Target, an MBL fold metallo-hydrolase from Leptotrichiaceae: MNVKLFMNYDTQGNSYVIDNGKDCYVVDPGGRKMAPVIEYIKENNLNLIGILLTHGHFDHIIGIPEIIEYRDIPVYISEKDYDFLYNPNLSLTTWIKLDFKLSADVKVIKLKENDEIFGMKIIETPGHTHGGICFYNEKEKILISGDTIFKMTYGRTDLPTGNSEDMKKSIERLMKLDGEIIVYPGHGGHTYIKDERHNYGF

Starting binder, a nanobody (VHH): QVQLVESGGGLVQAGGSLRLSCAASRSIGSLVVMGWYRQAPGKQRELVADIYLFGATDYADSVKGRFTIARDNAKNTAYLQMNSLKPEDTAVYYCNAQGLSEPLPNLWGQGTQVTVSS

Predicted complex (target, then binder):
């Protein structure tokens, strides 16, 4: 599985294109300029089959309409963050003085713990939002962590649906995974489970 | 650790101009709002201007039409252009920012002195 990072300079959020050499997903299209993502898909002759969301904050979802304009494909999100797509107070677009709502015409598929997609298992990691999830490729030791864990830090828990006790449990669960797992976070550079353990007392 | 680094303060005559800059040393997530507060001796810290991620702004009434706030998201930097300066604008100016993603408190710069002589 190939993972290509696209750092959105306007939101500072990370988008990824994940592919198997034929089919691809866009993970967290979180910028207002998705042309680099779309251009990469075209240049590599990849078949875009869906959008994967780690959680429902605006800096992970705001680019969905631009991707859908290129290819009308399903959006995948945790069932617990589903409402973020339609409620600007949950996605926090109201904080940046915008009102974003996903069009009702876009197909949305709800995910839950232990669902599988594209060779990845869904791990529910509530804390930053109550519907935060990771995409875990156990075979290839890849974790797409969203805003649960970052290099040297973790997601804040004081925004709507956030919970610090849930975050602690979610991090403890992730730190027990194989230390050689590469972590592709929702912000900043990649890291490894083994390199983050000391930050949390493991 | 994210730090805000301010520059551009100084001494200026009434009617003059200054431009303040505030740069985040790094950001692991969106700086949703960046802004400037000021504190004159013996007074409470007051909002001067805020700018949100995609360009929305708020200004204190006392600076409307004279001050302009802008941001460059690629550089995590905010700018405050202060025109038609008055002696009552004399204060320490503090940059403020709020992050979206990591557990950061409100970030504050160390402050830069602006002094407007009559």

The site consists mostly of target loops, including Tyr9–Thr11, Phe58–Asp59 and Thr153–Arg156, together with helical Trp95 and Ile96. All three of the binder's CDR loops reach it. Numbering is sequential along each chain, rather than by an antibody scheme.

Every complex here is a computed model, and every outcome is a prediction drawn from it. Each variant is compared with the baseline, the best design so far. Edits are always to the binder.

## Variant 1

Q: Leu53 in CDR2 rests against target Thr11, Phe58 and Ile96. What does Leu53His do?

A: It ranks far lower, with no reliable pose. A polar ring probably suits this largely greasy patch poorly.

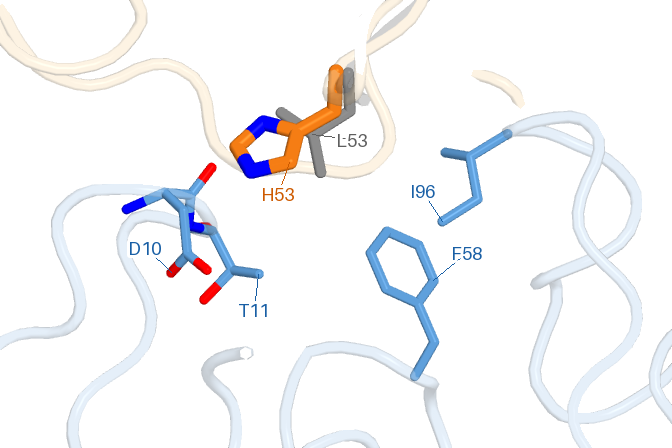
Leu53His laid onto the baseline pose near Thr11, Phe58 and Ile96, with the old side chain gray, the new one orange and target residues blue. Only one of the repeated predictions is pictured each time, with dashes for its possible hydrogen bonds; the text goes by what most predictions agree on, which may be fewer bonds.

## Variant 2

Q: Ser30 in CDR1 hydrogen-bonds to the backbone of target Thr11. How does Ser30Thr fare?

A: It ranks far higher and becomes the baseline. Thr30 keeps that bond, adds one to target Asp59, and fits against Thr11, Phe58 and Asp59. Binder Val32 also gains contact with target Ile96. The extra methyl likely fills space while the hydroxyl keeps bonding.

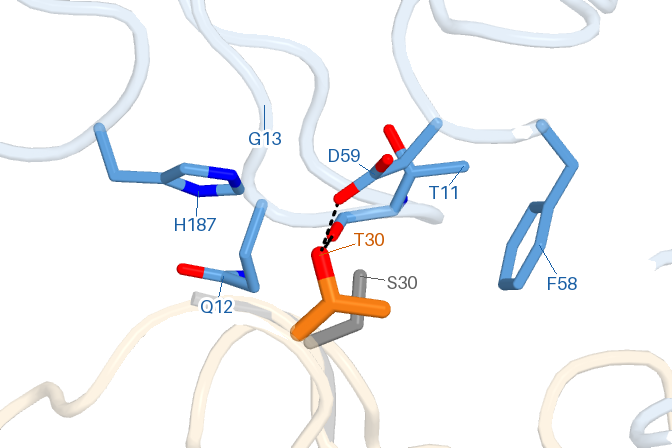
Ser30Thr with target Thr11, Phe58 and Asp59.

## Variant 3

Q: What happens with Leu53Phe, at the leucine touching target Thr11, Phe58 and Ile96?

A: The variant ranks far lower and has no dependable placement. Phenylalanine is hydrophobic, so taken with histidine it suggests that shape matters: a flat ring may not fit where branched leucine does.

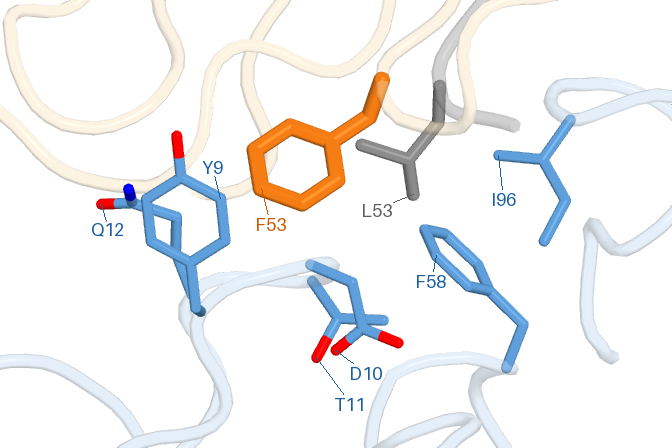
Leu53Phe with target Thr11, Phe58 and Ile96.

## Variant 4

Q: Phe54 in CDR2 lies against target Asp10, Thr11, Arg32, Ile96 and Leu98. What follows from Phe54Gly?

A: A far lower rank, and the model cannot settle on a pose. Glycine probably leaves a broad surface uncovered and loosens the loop.

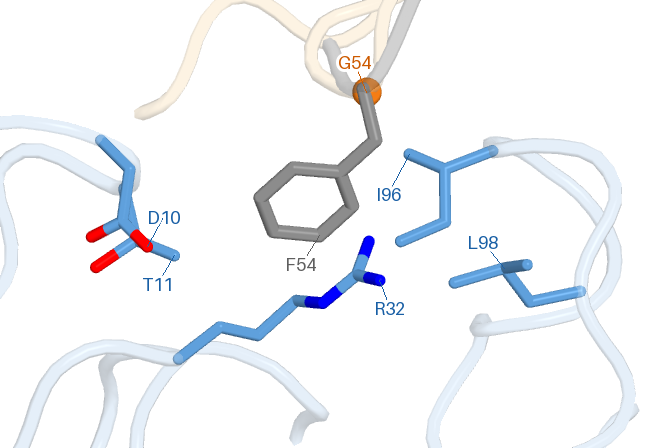
Phe54Gly laid onto the baseline pose near target Asp10, Arg32, Ile96 and Leu98.

## Variant 5

Q: Thr30 bonds to target Thr11 and Asp59, while Val32 in CDR1 touches Phe58, Trp95 and Ile96. How does Thr30Val/Val32Pro compare?

A: It ranks far lower, without a trustworthy pose. Valine resembles threonine but lacks the bonding hydroxyl. That is a plausible cause, though the paired edits cannot be separated here.

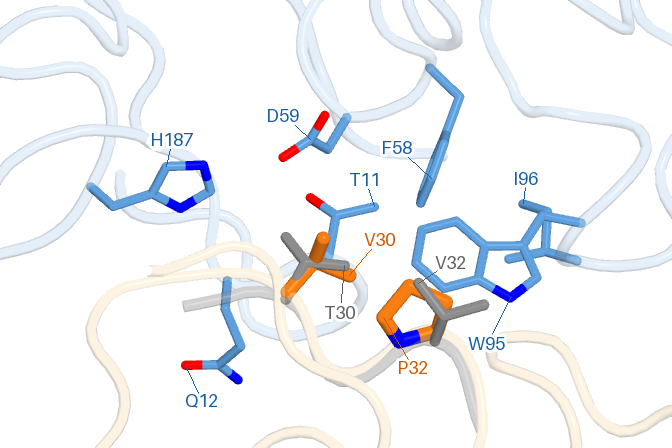
Thr30Val/Val32Pro with target Thr11, Phe58, Asp59 and Trp95.

## Variant 6

Q: Thr30 nestles by target Thr11, Phe58 and Asp59, and Glu102 in CDR3 meets Phe150 and Thr153. Where does Thr30Ser/Glu102Arg rank?

A: Far lower. Ser30 keeps the hydrogen bonds but loses the snug fit, and Arg102 only grazes the target. Binder Val32 and Leu53 also lose target Ile96. Both edits shed contacts, so either may contribute.

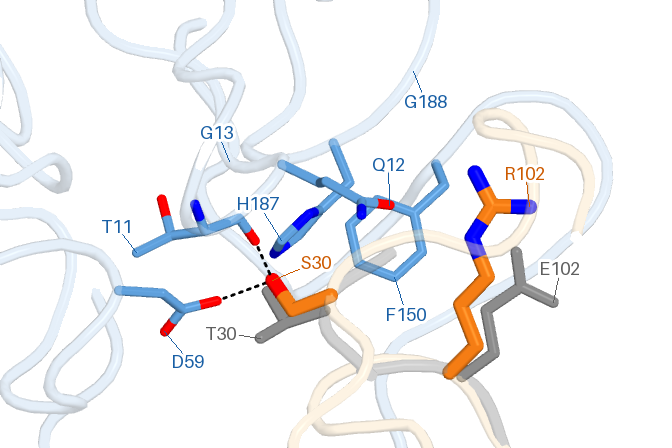
Thr30Ser/Glu102Arg with target Thr11, Asp59, Phe150 and His187.

## Variant 7

Q: Gly29 in CDR1 brushes target Gln12 and His187, and Val32 touches Phe58, Trp95 and Ile96. What does Gly29Leu/Val32Leu do?

A: The pair ranks far lower, leaving the binder's position uncertain. Added bulk may crowd CDR1, or the loop may need glycine's flexibility.

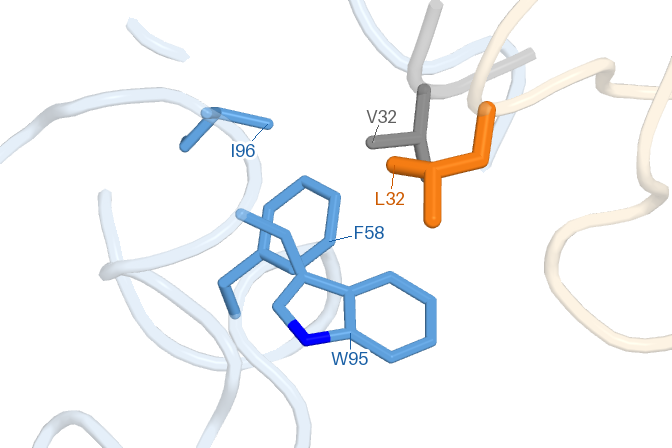
The Val32Leu edit with target Phe58, Trp95 and Ile96.

## Variant 8

Q: Ser101 in CDR3 touches target Phe150 and hydrogen-bonds to His187 and, backbone to backbone, Arg156. How does Ser101Arg fare?

A: It ranks lower. Arg101 leans on His187 without those bonds, although binder Leu100 picks up a backbone bond to Arg156. Binder Thr30 loses target Phe58 and Asp59, suggesting that the long side chain disturbs its neighbours.

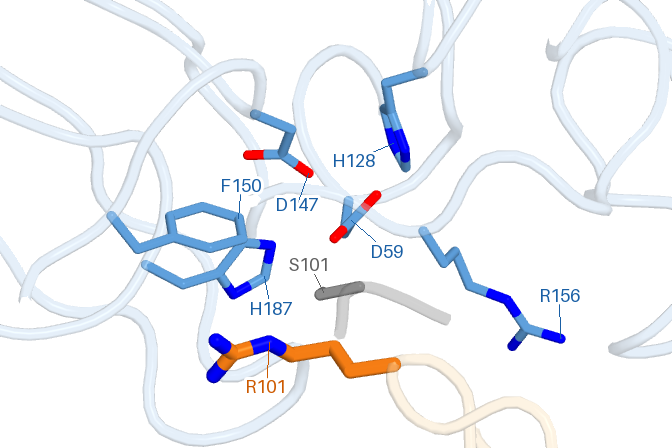
Ser101Arg with target Asp59, Phe150, Arg156 and His187.

## Variant 9

Q: Val32 touches target Phe58, Trp95 and Ile96, and Glu102 meets Phe150 and Thr153. What comes of Val32Pro/Glu102Met?

A: This variant ranks higher, and both edits enter the baseline. Pro32 sits against Trp95, and Met102 keeps glutamate's partners. Target Trp95 gains contact with binder Val33 and a hydrogen bond from binder Gln98. Proline may stiffen the loop and methionine may suit Phe150, but neither is tested alone. Since proline is tolerated here, Thr30Val becomes the likelier problem in variant 5.

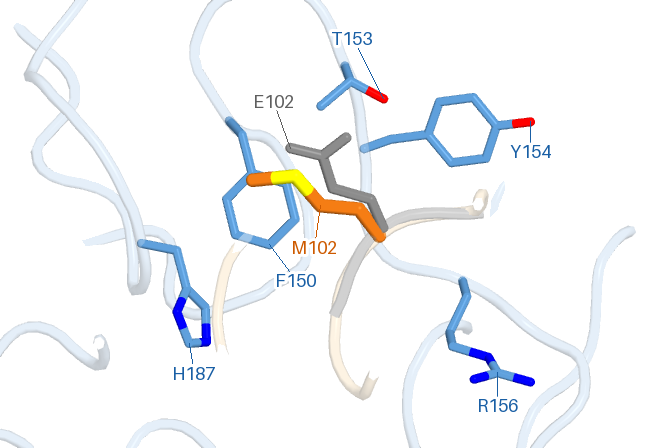
The Glu102Met edit with target Phe150 and Thr153.

## Variant 10

Q: Thr30 fits against target Thr11, Phe58 and Asp59, and Ala56 in CDR2 touches Lys97. How does Thr30Ser/Ala56Asp compare?

A: Its rank is lower. Ser30 retains the hydrogen bonds but no longer presses on Thr11 or Phe58. Asp56 touches Lys97 without forming a salt bridge. The missing methyl may be the main cost.

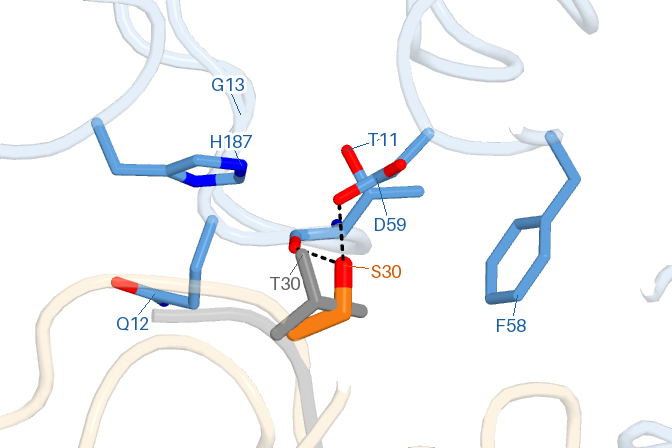
The Thr30Ser edit with target Thr11, Phe58 and Asp59.

## Variant 11

Q: Tyr52 in CDR2 lies along target Ile96 and Lys97. What does Tyr52Glu do?

A: It ranks far lower. Glu52 keeps both contacts and forms a salt bridge with Lys97, but binder Val33 and Gln98 lose target Trp95, and binder Ala56 loses Lys97. The ring may support nearby packing in a way that a charge pair cannot.

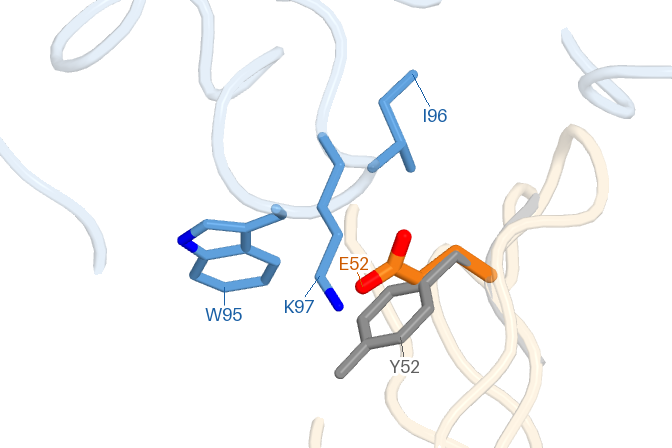
Tyr52Glu with target Trp95, Ile96 and Lys97.

## Variant 12

Q: Phe54 covers a patch including target Arg32, Ile96 and Leu98, and Pro105 in CDR3 touches Arg156. Where does Phe54Arg/Pro105Gln rank?

A: Far lower, and no convincing pose emerges. Arg54 would put positive charge beside target Arg32 and hydrophobic side chains, though losing the proline may also matter.

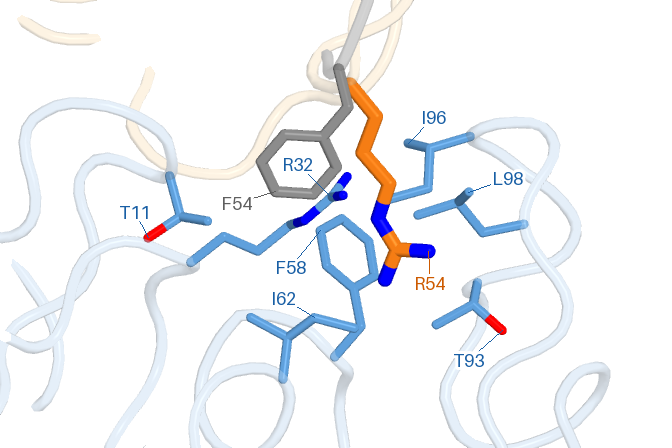
The Phe54Arg edit laid onto the baseline pose near target Arg32, Ile96 and Leu98.

## Variant 13

Q: Thr30 still contacts target Thr11, Phe58 and Asp59. What does Thr30Ser do alone?

A: It ranks lower. The hydrogen bonds survive, and new ones elsewhere reach target Gln12 and Asp147, but the close fit with Thr11 and Phe58 goes. This points to the methyl's value and could explain variant 10 without any harm from Ala56Asp.

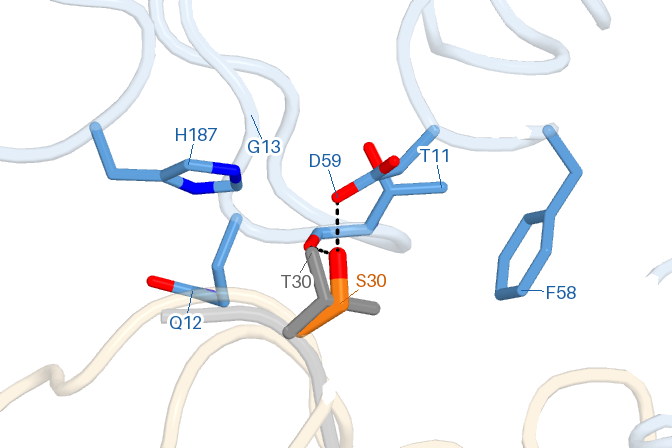
Thr30Ser with target Thr11, Phe58 and Asp59.

## Variant 14

Q: Pro103 in CDR3 rests on target Tyr154. How does Pro103Ile fare?

A: The variant ranks lower. Ile103 keeps Tyr154 and adds Arg156, and binder Ser27 and Ser101 gain hydrogen bonds. The contacts do not explain the drop; proline may help hold the loop's shape.

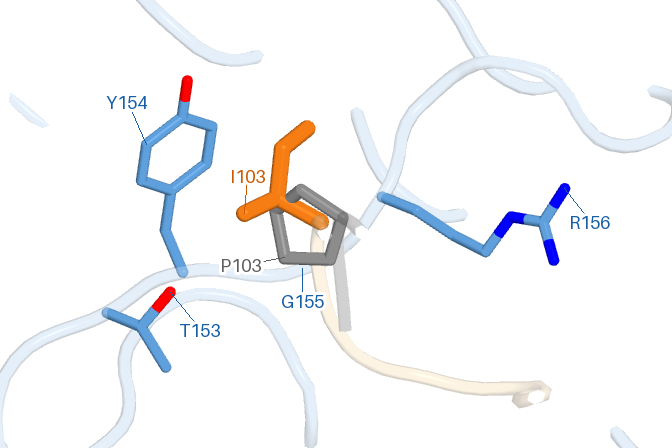
Pro103Ile with target Tyr154 and Arg156.

## Variant 15

Q: Tyr52 touches target Ile96 and Lys97, while Leu100 in CDR3 reaches Phe58, Asp59 and Trp95. What follows from Tyr52Phe/Leu100Ala?

A: A lower rank. Phe52 keeps tyrosine's contacts, but Ala100 reaches only Trp95, which binder Val33 no longer touches. Shortening leucine is the likelier cause, although the edits are not separated.

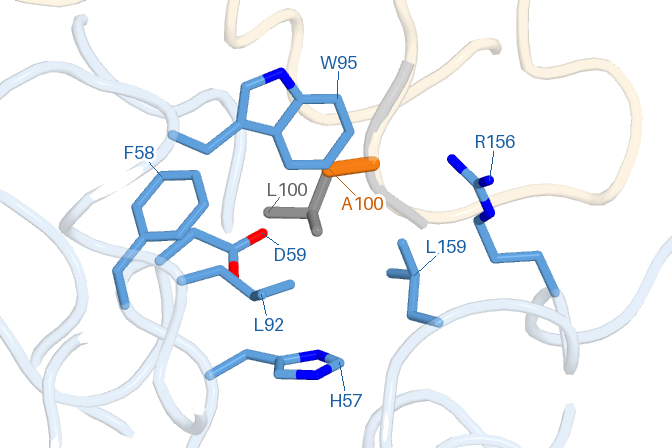
The Leu100Ala edit with target Phe58, Asp59 and Trp95.

## Variant 16

Q: Val33 in CDR1 touches target Trp95, and Leu104 in CDR3 makes no lasting target contact. What does Val33Tyr/Leu104Asp do?

A: It ranks higher, and both edits are kept. Tyr33 only skims Trp95, and Asp104 makes no lasting contact either. Binder Tyr52 gains target Trp95 and binder Pro103 gains Arg156, while binder Gln98 loses its bond to Trp95. Any benefit is probably indirect and cannot be assigned to either edit.

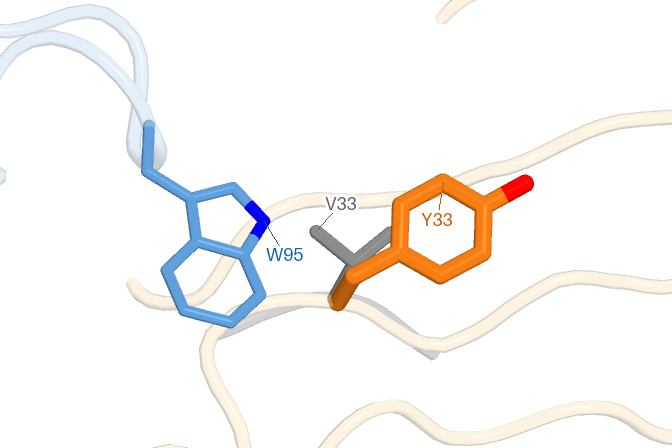
The Val33Tyr edit with target Trp95.

## The final design

Variant 16 is the best overall. It carries Ser30Thr/Val32Pro/Val33Tyr/Glu102Met/Leu104Asp, ranks far higher than the start, and has a confidently modelled interface.

Final sequence: QVQLVESGGGLVQAGGSLRLSCAASRSIGTLPYMGWYRQAPGKQRELVADIYLFGATDYADSVKGRFTIARDNAKNTAYLQMNSLKPEDTAVYYCNAQGLSMPDPNLWGQGTQVTVSS

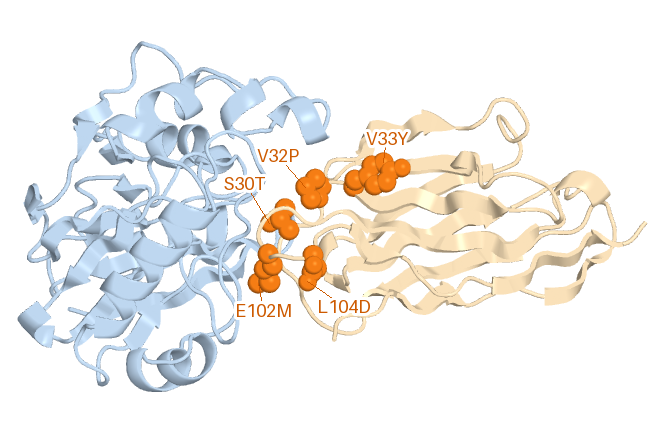
The final complex, with the target pale blue, the binder pale orange and side chains that differ from the start as orange spheres.

## What this target wants

The predictions favor threonine at binder position 30, bonding to target Thr11 and Asp59 while fitting against Phe58. They also favor hydrophobic cover around target Phe58, Trp95 and Ile96: branched leucine at binder position 53, aromatic rings at 52 and 54, and probably a full-length leucine at 100.

In CDR3, they favor small, polar Ser101, bonding to target Arg156 and His187, and Pro103 against target Tyr154. Binder Pro32 with Met102, and Tyr33 with Asp104, are supported only as pairs.

The predictions disfavor rings at binder position 53, glycine at 54, glutamate at 52, serine at 30 and arginine at 101. Enlarging 29 and 32 together also fares poorly, as do the paired variants with arginine at 54 or 102. In these models, an added salt bridge or hydrogen bond does not by itself make up for lost fit.